Target, glycerol-3-phosphate dehydrogenase from Mycobacteriaceae: MSEVLTEELKTEAVGTISGPNITPDIMDGQLTAIVIASNHPDVVKLGAVALHRPRLKVYASDDLVGVEFAGVFKNTIAVAMGIASGLDWPSNARSFLLTRGLAEITALGIALGARDDTFYGLAGIGDLFLTSTSPHSLNYRLGIELGRDGALSEIVARMPEVPEGINSVRGCCAIAEKVGLAMPLANTTLNILEGRASAKTLEQALVSPDAYGVDADAFC

Starting minibinder: HDDSLLAIAAALALIFDEFIKSHDDDYDSFHIRFVVKPNDDDDDLEEAASKLKVKARFHPHRHQ

Folding the sequences together gives this model.
Amino acid sequence: MSEVLTEELKTEAVGTISGPNITPDIMDGQLTAIVIASNHPDVVKLGAVALHRPRLKVYASDDLVGVEFAGVFKNTIAVAMGIASGLDWPSNARSFLLTRGLAEITALGIALGARDDTFYGLAGIGDLFLTSTSPHSLNYRLGIELGRDGALSEIVARMPEVPEGINSVRGCCAIAEKVGLAMPLANTTLNILEGRASAKTLEQALVSPDAYGVDADAFC
Amino acid sequence: HDDSLLAIAAALALIFDEFIKSHDDDYDSFHIRFVVKPNDDDDDLEEAASKLKVKARFHPHRHQ
Repeated sequence: MSEVLTEELKTEAVGTISGPNITPDIMDGQLTAIVIASNHPDVVKLGAVALHRPRLKVYASDDLVGVEFAGVFKNTIAVAMGIASGLDWPSNARSFLLTRGLAEITALGIALGARDDTFYGLAGIGDLFLTSTSPHSLNYRLGIELGRDGALSEIVARMPEVPEGINSVRGCCAIAEKVGLAMPLANTTLNILEGRASAKTLEQALVSPDAYGVDADAFC
Repeated sequence: HDDSLLAIAAALALIFDEFIKSHDDDYDSFHIRFVVKPNDDDDDLEEAASKLKVKARFHPHRHQ
């Protein structure tokens, strides 16, 4: 995506604005922070200054690849978090899932050339937390309905638009396969999404020792 | 140089503000992808804005 444009258009700058940034909160003057990322440092710097407001803080990043992938891959975990909520998982289990989900998508981002600190910032965990805890998020709502044994086609028919999480889950798993990375939470989410597995299998994906080694090899 | 970059920043600010106003009831996080063509002879804000291509997506991802 951005790398293709950079290769073909050496005199052009590609950038992205992302983060936990729902528009009504910005319009209401609520405290918001966003990230602007670009392969051209001067554009990023000037853009960050130009967009800055007293209650809209703009942070710069030179990890364009990481910010773009974080935004896509977090939707996969947002769907999984919705499934857990549809299964009525309590707070400890949802926190466990969020943490391990972030680790999965971070590993995938690193395999694709992203920096890991991007995933622990606004474009990563910040946006993931917003999306995974908001009743207004379509990806989270999709997950809730899947957790309640809803069929994908019926769920989508009731929504105002098709959630991006459907393609994000599919794309995330396809990329993970190409790079040889095990992503049991993402793969289980895909199988639930496609009707190939029960929502109840999400717990097994989370606790499987083979996915993360014997707990001594897992971070956190 | 500096005048060109300032014009590009001003154009981005205008596009961002218009995006926010036109989506003031959307409760999903958004992702704005933009392309800027560097040009060191651009002193006009309207000309700088015409060089700034912006594609906005409400969810970081995908299509296009």

Every structure and binding outcome here was predicted by computation, and none was measured.

The first design carried L5F+H61G. In the binder, L5 of the first helix rested on target L46, while H61 had no stable partner. The variant behaved as an improved binder in the prediction and became the baseline. F5 reached target K45 and V49 as well as L46, and G61 made no lasting contact. The ring's wider coverage of the target helix probably helped, though neither mutation was tested alone.

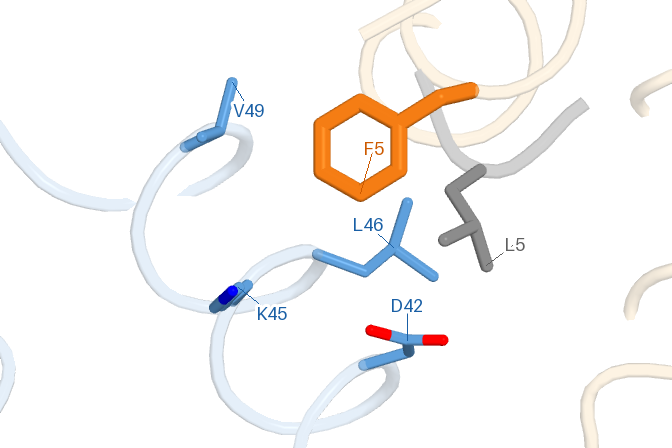
L5F beside target K45, L46 and V49, with the old side chain gray, the new one orange and target residues blue. Only one of the repeated predictions is pictured each time, with dashes for its possible hydrogen bonds; the description keeps to bonds found in a majority of the models.

F16Y+K21E altered two helix residues: F16 lay against target L51 and L56, and K21 against target M27. The variant's predicted binding underperformed the baseline, which was kept. Y16 added target I17 and I34, E21 still met M27, and binder F5 shifted to target H40, D42 and V43. A hydroxyl among nonpolar residues, the charge reversal or that shift could have been costly.

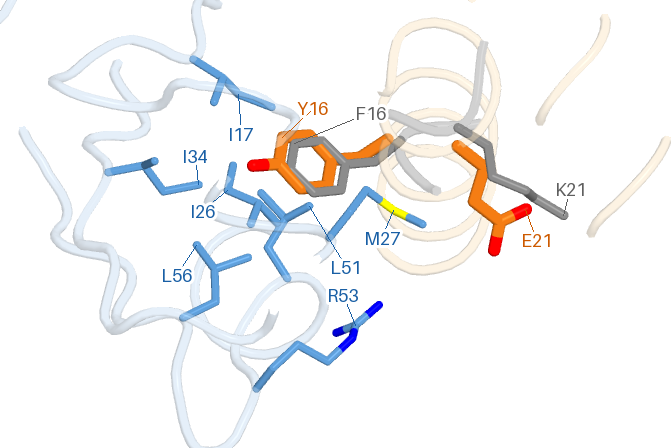
F16Y+K21E with target I17, M27, I34, L51 and L56.

Next came D17E+D24S+F34H+Q64Y. D17 formed a salt bridge with target R53, D24 grazed target T23, P24 and M27, and Q64 had no regular partner. F34, on the first strand, paired backbones with target G15 and nestled among target I17, I36 and V43. The takeaway: predicted binding deteriorated sharply, and the design was dropped. No reliable bound arrangement emerged. Placing polar histidine in a hydrophobic pocket was a plausible cause.

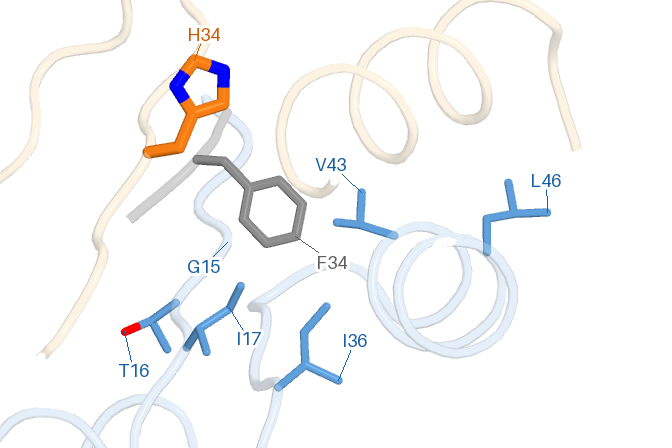
F34H among target G15, I17, I36 and V43.

H23N+D24K+P38L+P60G changed the helix end and several loop positions. H23 hydrogen-bonded through its backbone to target T23, D24 skimmed the same area, P38 had no lasting contact, and P60 leaned on target E164. As far as modelled binding went, the set was beneficial, and it became the baseline. N23 and K24 behaved like their predecessors, while L38 and G60 gained backbone hydrogen bonds with target T11 and E164, respectively. L38 also touched target A13. Proline has no amide hydrogen and restricts the chain, so replacing it may have allowed these pairings.

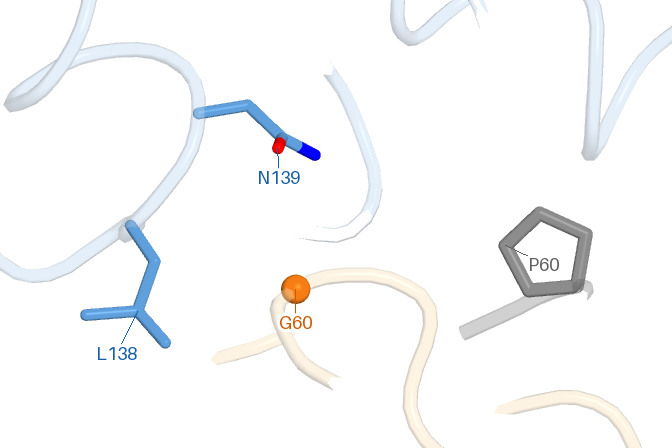
P60G near target L138 and N139, with the old binder laid onto the new pose.

In F16Y+K24R+D26T+R57L, the outgoing F16 touched target L51 and L56, K24 brushed the region of target M27, D26's backbone bonded to target T23, and R57 formed a salt bridge with target E164. The variant behaved as a binder equivalent to the baseline in the prediction and was not adopted. Y16 and T26 preserved their contacts and R24 settled on M27, but the bridge vanished, as did binder D28's hydrogen bonds. Gains and losses may have cancelled.

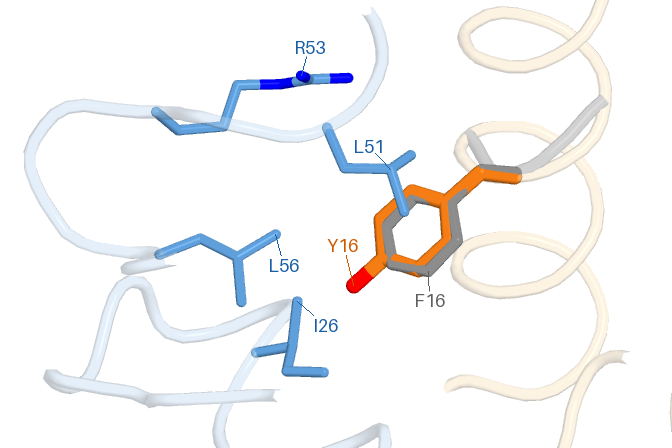
F16Y beside target I26, L51, R53 and L56.

H31S+K37N+H59S followed. On the first strand, H31 lightly met target T16, I17 and E68, and K37 lay against target E12. Loop residue H59 touched target G71 and K74, its backbone bonding to target N75 and N139. The variant's predicted binding outperformed the baseline, so all three mutations were carried forward. S59 hydrogen-bonded to K74 and kept the N139 bond, S31 and N37 made only glancing contact, and binder K53 gained a salt bridge with E12. A small hydroxyl plausibly suited the lysine's charged amine, though the new bridge may also have contributed.

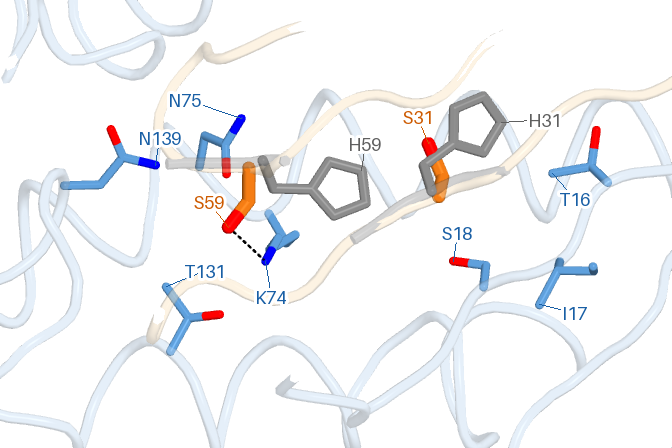
H59S+H31S with target I17, S18, K74 and N139.

D28Y+S59R enlarged two loop residues. D28 had hydrogen-bonded to target S137 and the L138 backbone, and S59 to target K74 and N139. The takeaway: computed binding deteriorated, and the baseline stood. Y28 lay on target H136 and L138 without those bonds. R59 formed a salt bridge with target D127 but sat near positively charged K74, and binder G60 lost its backbone pairing. The lost bonds and repulsion probably outweighed the gains.

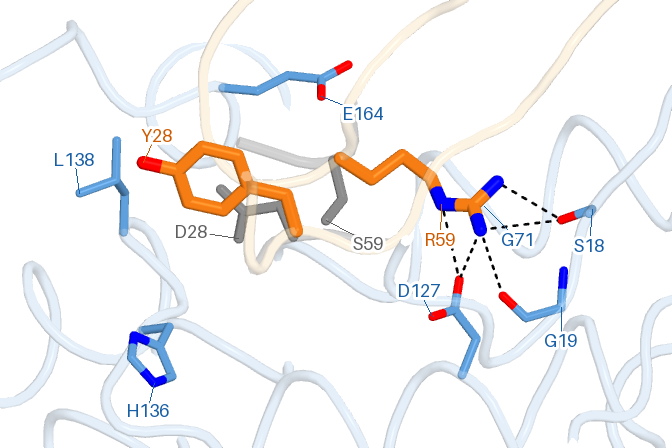
S59R+D28Y with target S18, G19, D127, H136 and L138.

A13V+I32V+L38I exchanged nonpolar side chains. Binder A13 touched target A50, while I32 and L38 paired backbones with target I17 and T11. For predicted binding, the combination was detrimental and was set aside. Those contacts survived and I38 added target H40, but binder F5, A9 and V36 each lost some packing. Branching close to the backbone at positions 13 and 38 may have disturbed the fit.

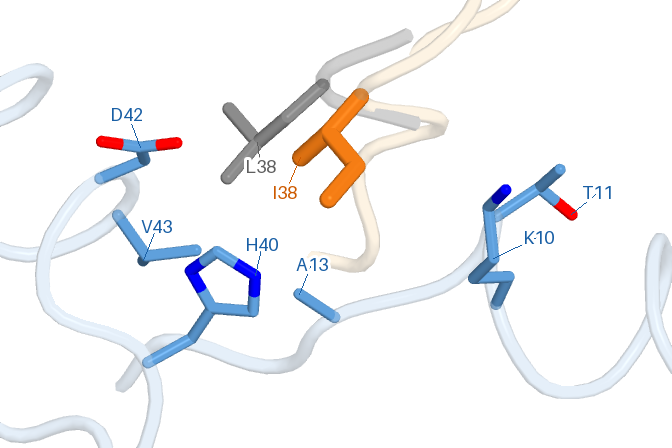
L38I near target T11, A13 and H40.

D28V+S29L+S31T replaced D28, bonded to target S137 and L138, its loop neighbour S29, bonded to target K74 and D127, and S31, which grazed target I17 and S18. The variant behaved as a compromised binder in the model, leaving the baseline unchanged. V28 turned to target T23, L29 met target I22, L130 and S137, and T31 stayed peripheral. Nonpolar packing apparently did not repay the loss of the loop's side-chain hydrogen bonds.

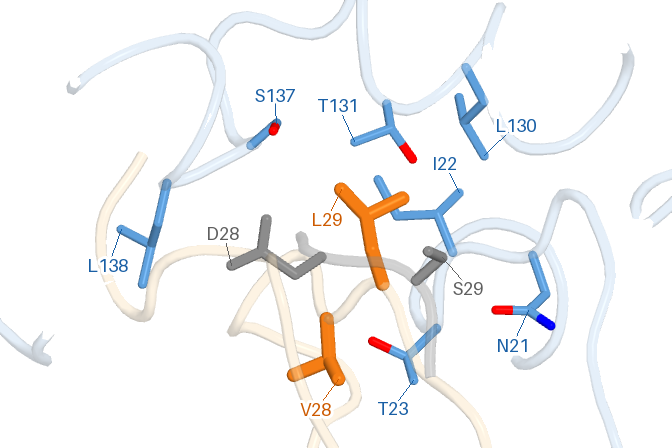
S29L+D28V with target I22, T23, L130, S137 and L138.

D17E+Y27L+S29F involved D17's bridge to target R53, Y27's packing against target P24 and H136, and S29's bonds to target K74 and D127. The variant's expected binding underperformed the baseline, and it was discarded. E17 kept the bridge, L27 retained only H136, and F29 traded its polar partners for target I22, L130 and T131. This again suggested that serine suited that charged pair, although position 29 never changed alone.

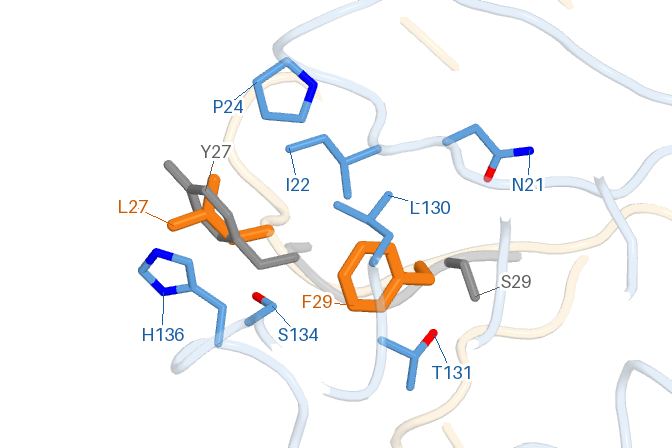
S29F+Y27L with target I22, P24, L130, T131 and H136.

H1M+I20L changed the terminal H1, which had no stable contact, and helix residue I20, which sat against target T23, I26 and M27. The takeaway: predicted binding held steady, and the baseline was retained. M1 remained unengaged and L20 met the same partners, although a few contacts elsewhere lapsed. This patch seemed to accept either aliphatic shape.

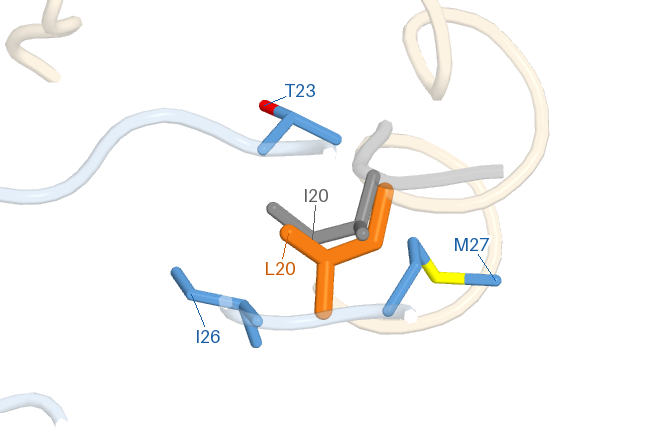
I20L against target T23, I26 and M27.

F34K+V36I returned to the first strand, where F34 filled the pocket of target I17, I36 and V43, and V36 touched target A13 and L46. As far as computed binding went, the pair was severely detrimental and was rejected. Both positions kept their backbone hydrogen bonds but lost their packing, and binder K53 lost its salt bridge. Strand pairing alone appeared insufficient, with charged lysine a poor substitute for a ring in nonpolar surroundings.

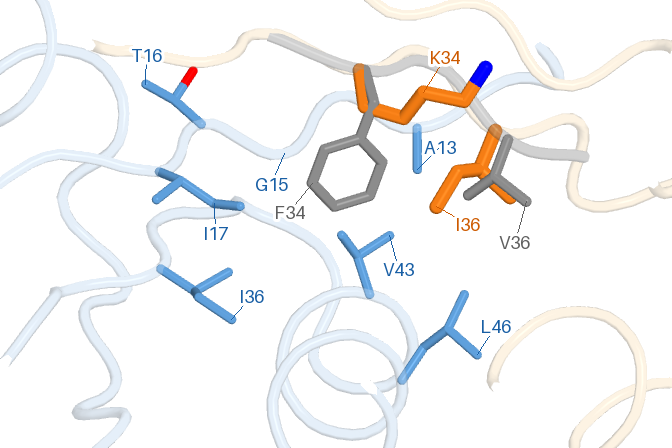
F34K+V36I with target A13, I17, I36, V43 and L46.

A13D+F34A+S59P altered the binder alanine touching target A50, the pocket phenylalanine and the serine bonded to target K74. The variant behaved as a compromised binder in the prediction and was not kept. D13 gained a salt bridge with target R53, but A34 held only its backbone bond, P59 lost K74, and binder F5 left its patch. Emptying the pocket likely contributed.

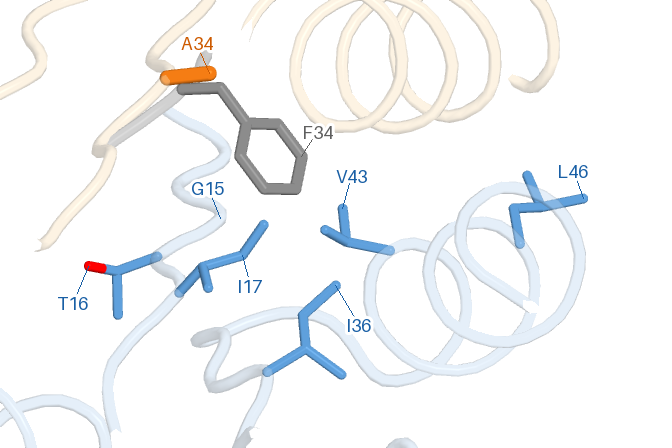
F34A among target G15, I17, I36 and V43.

In F5W+I8R+N23P+S31G, the original F5 covered target K45, L46 and V49, I8 touched L46, N23's backbone bonded to target T23, and S31 skimmed the target strand. The variant's predicted binding fell far below the baseline, which stayed. W5 and R8 kept the same partners, G31 hardly engaged, and binder positions 23, 26 and 28 lost hydrogen bonds. Proline may have distorted the helix end and glycine loosened the strand, but contacts alone did not explain so large a drop.

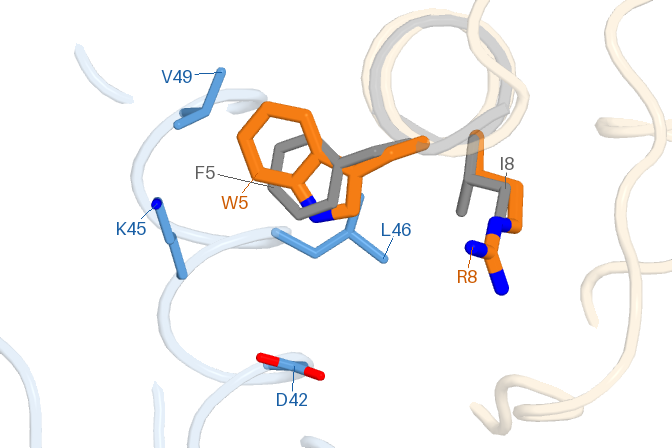
F5W+I8R beside target D42, K45, L46 and V49.

A13V+K21Y+F30V+F34E spanned helix and strand. Binder A13 touched target A50, K21 grazed target M27, F30 lay on target N21, T23 and I26, and F34 occupied its pocket. The takeaway: predicted binding deteriorated greatly, and the design was dropped. The binder could not be placed with confidence, so no new contacts could be read. Removing two rings and directing a carboxylate toward a hydrophobic pocket was a likely cause.

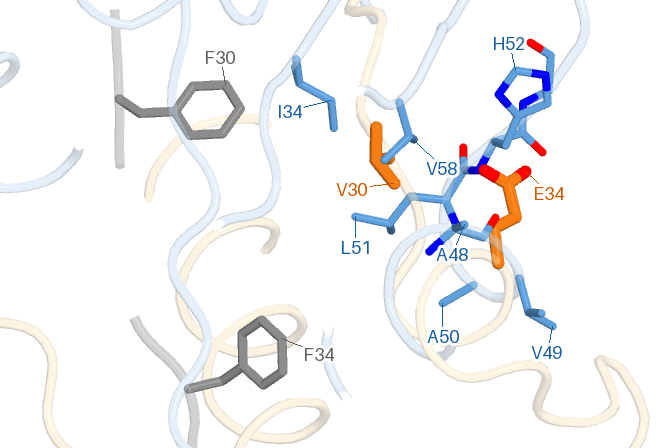
F34E+F30V laid onto the earlier design's pose, with target I34, A50, L51 and R53 drawn.

The best design overall combined L5F+H61G, H23N+D24K+P38L+P60G and H31S+K37N+H59S. It was predicted to bind far better than the start, with a confidently modelled interface.

Final sequence: HDDSFLAIAAALALIFDEFIKSNKDDYDSFSIRFVVNLNDDDDDLEEAASKLKVKARFSGGRHQ

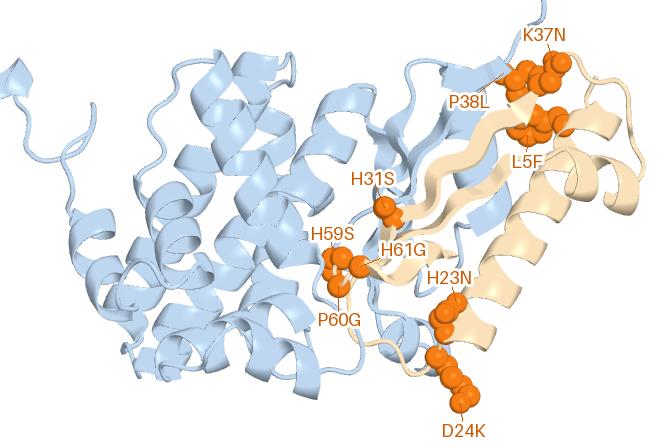
The final complex, with the target pale blue, the binder pale orange and side chains differing from the start as orange spheres.

The predictions favored a binder that paired its backbone with target I17, G15, A13 and T11 through positions 32, 34, 36 and 38, with phenylalanine at 34 filling the hydrophobic pocket. Every design replacing that ring fared worse, though each carried other mutations. The favored helix presented a nonpolar face, with rings at 5 and 16, alanine at 13 and an aliphatic residue at 20, alongside an acid at 17 for target R53. In the loops, the predictions preferred short hydrogen-bonding side chains at 28, 29 and 59, and backbones free to pair at 38 and 60. They argued against polar, charged or tiny residues at 34, bulky or greasy replacements for those loop hydrogen bonds and, more tentatively, proline at 23, 38, 59 or 60.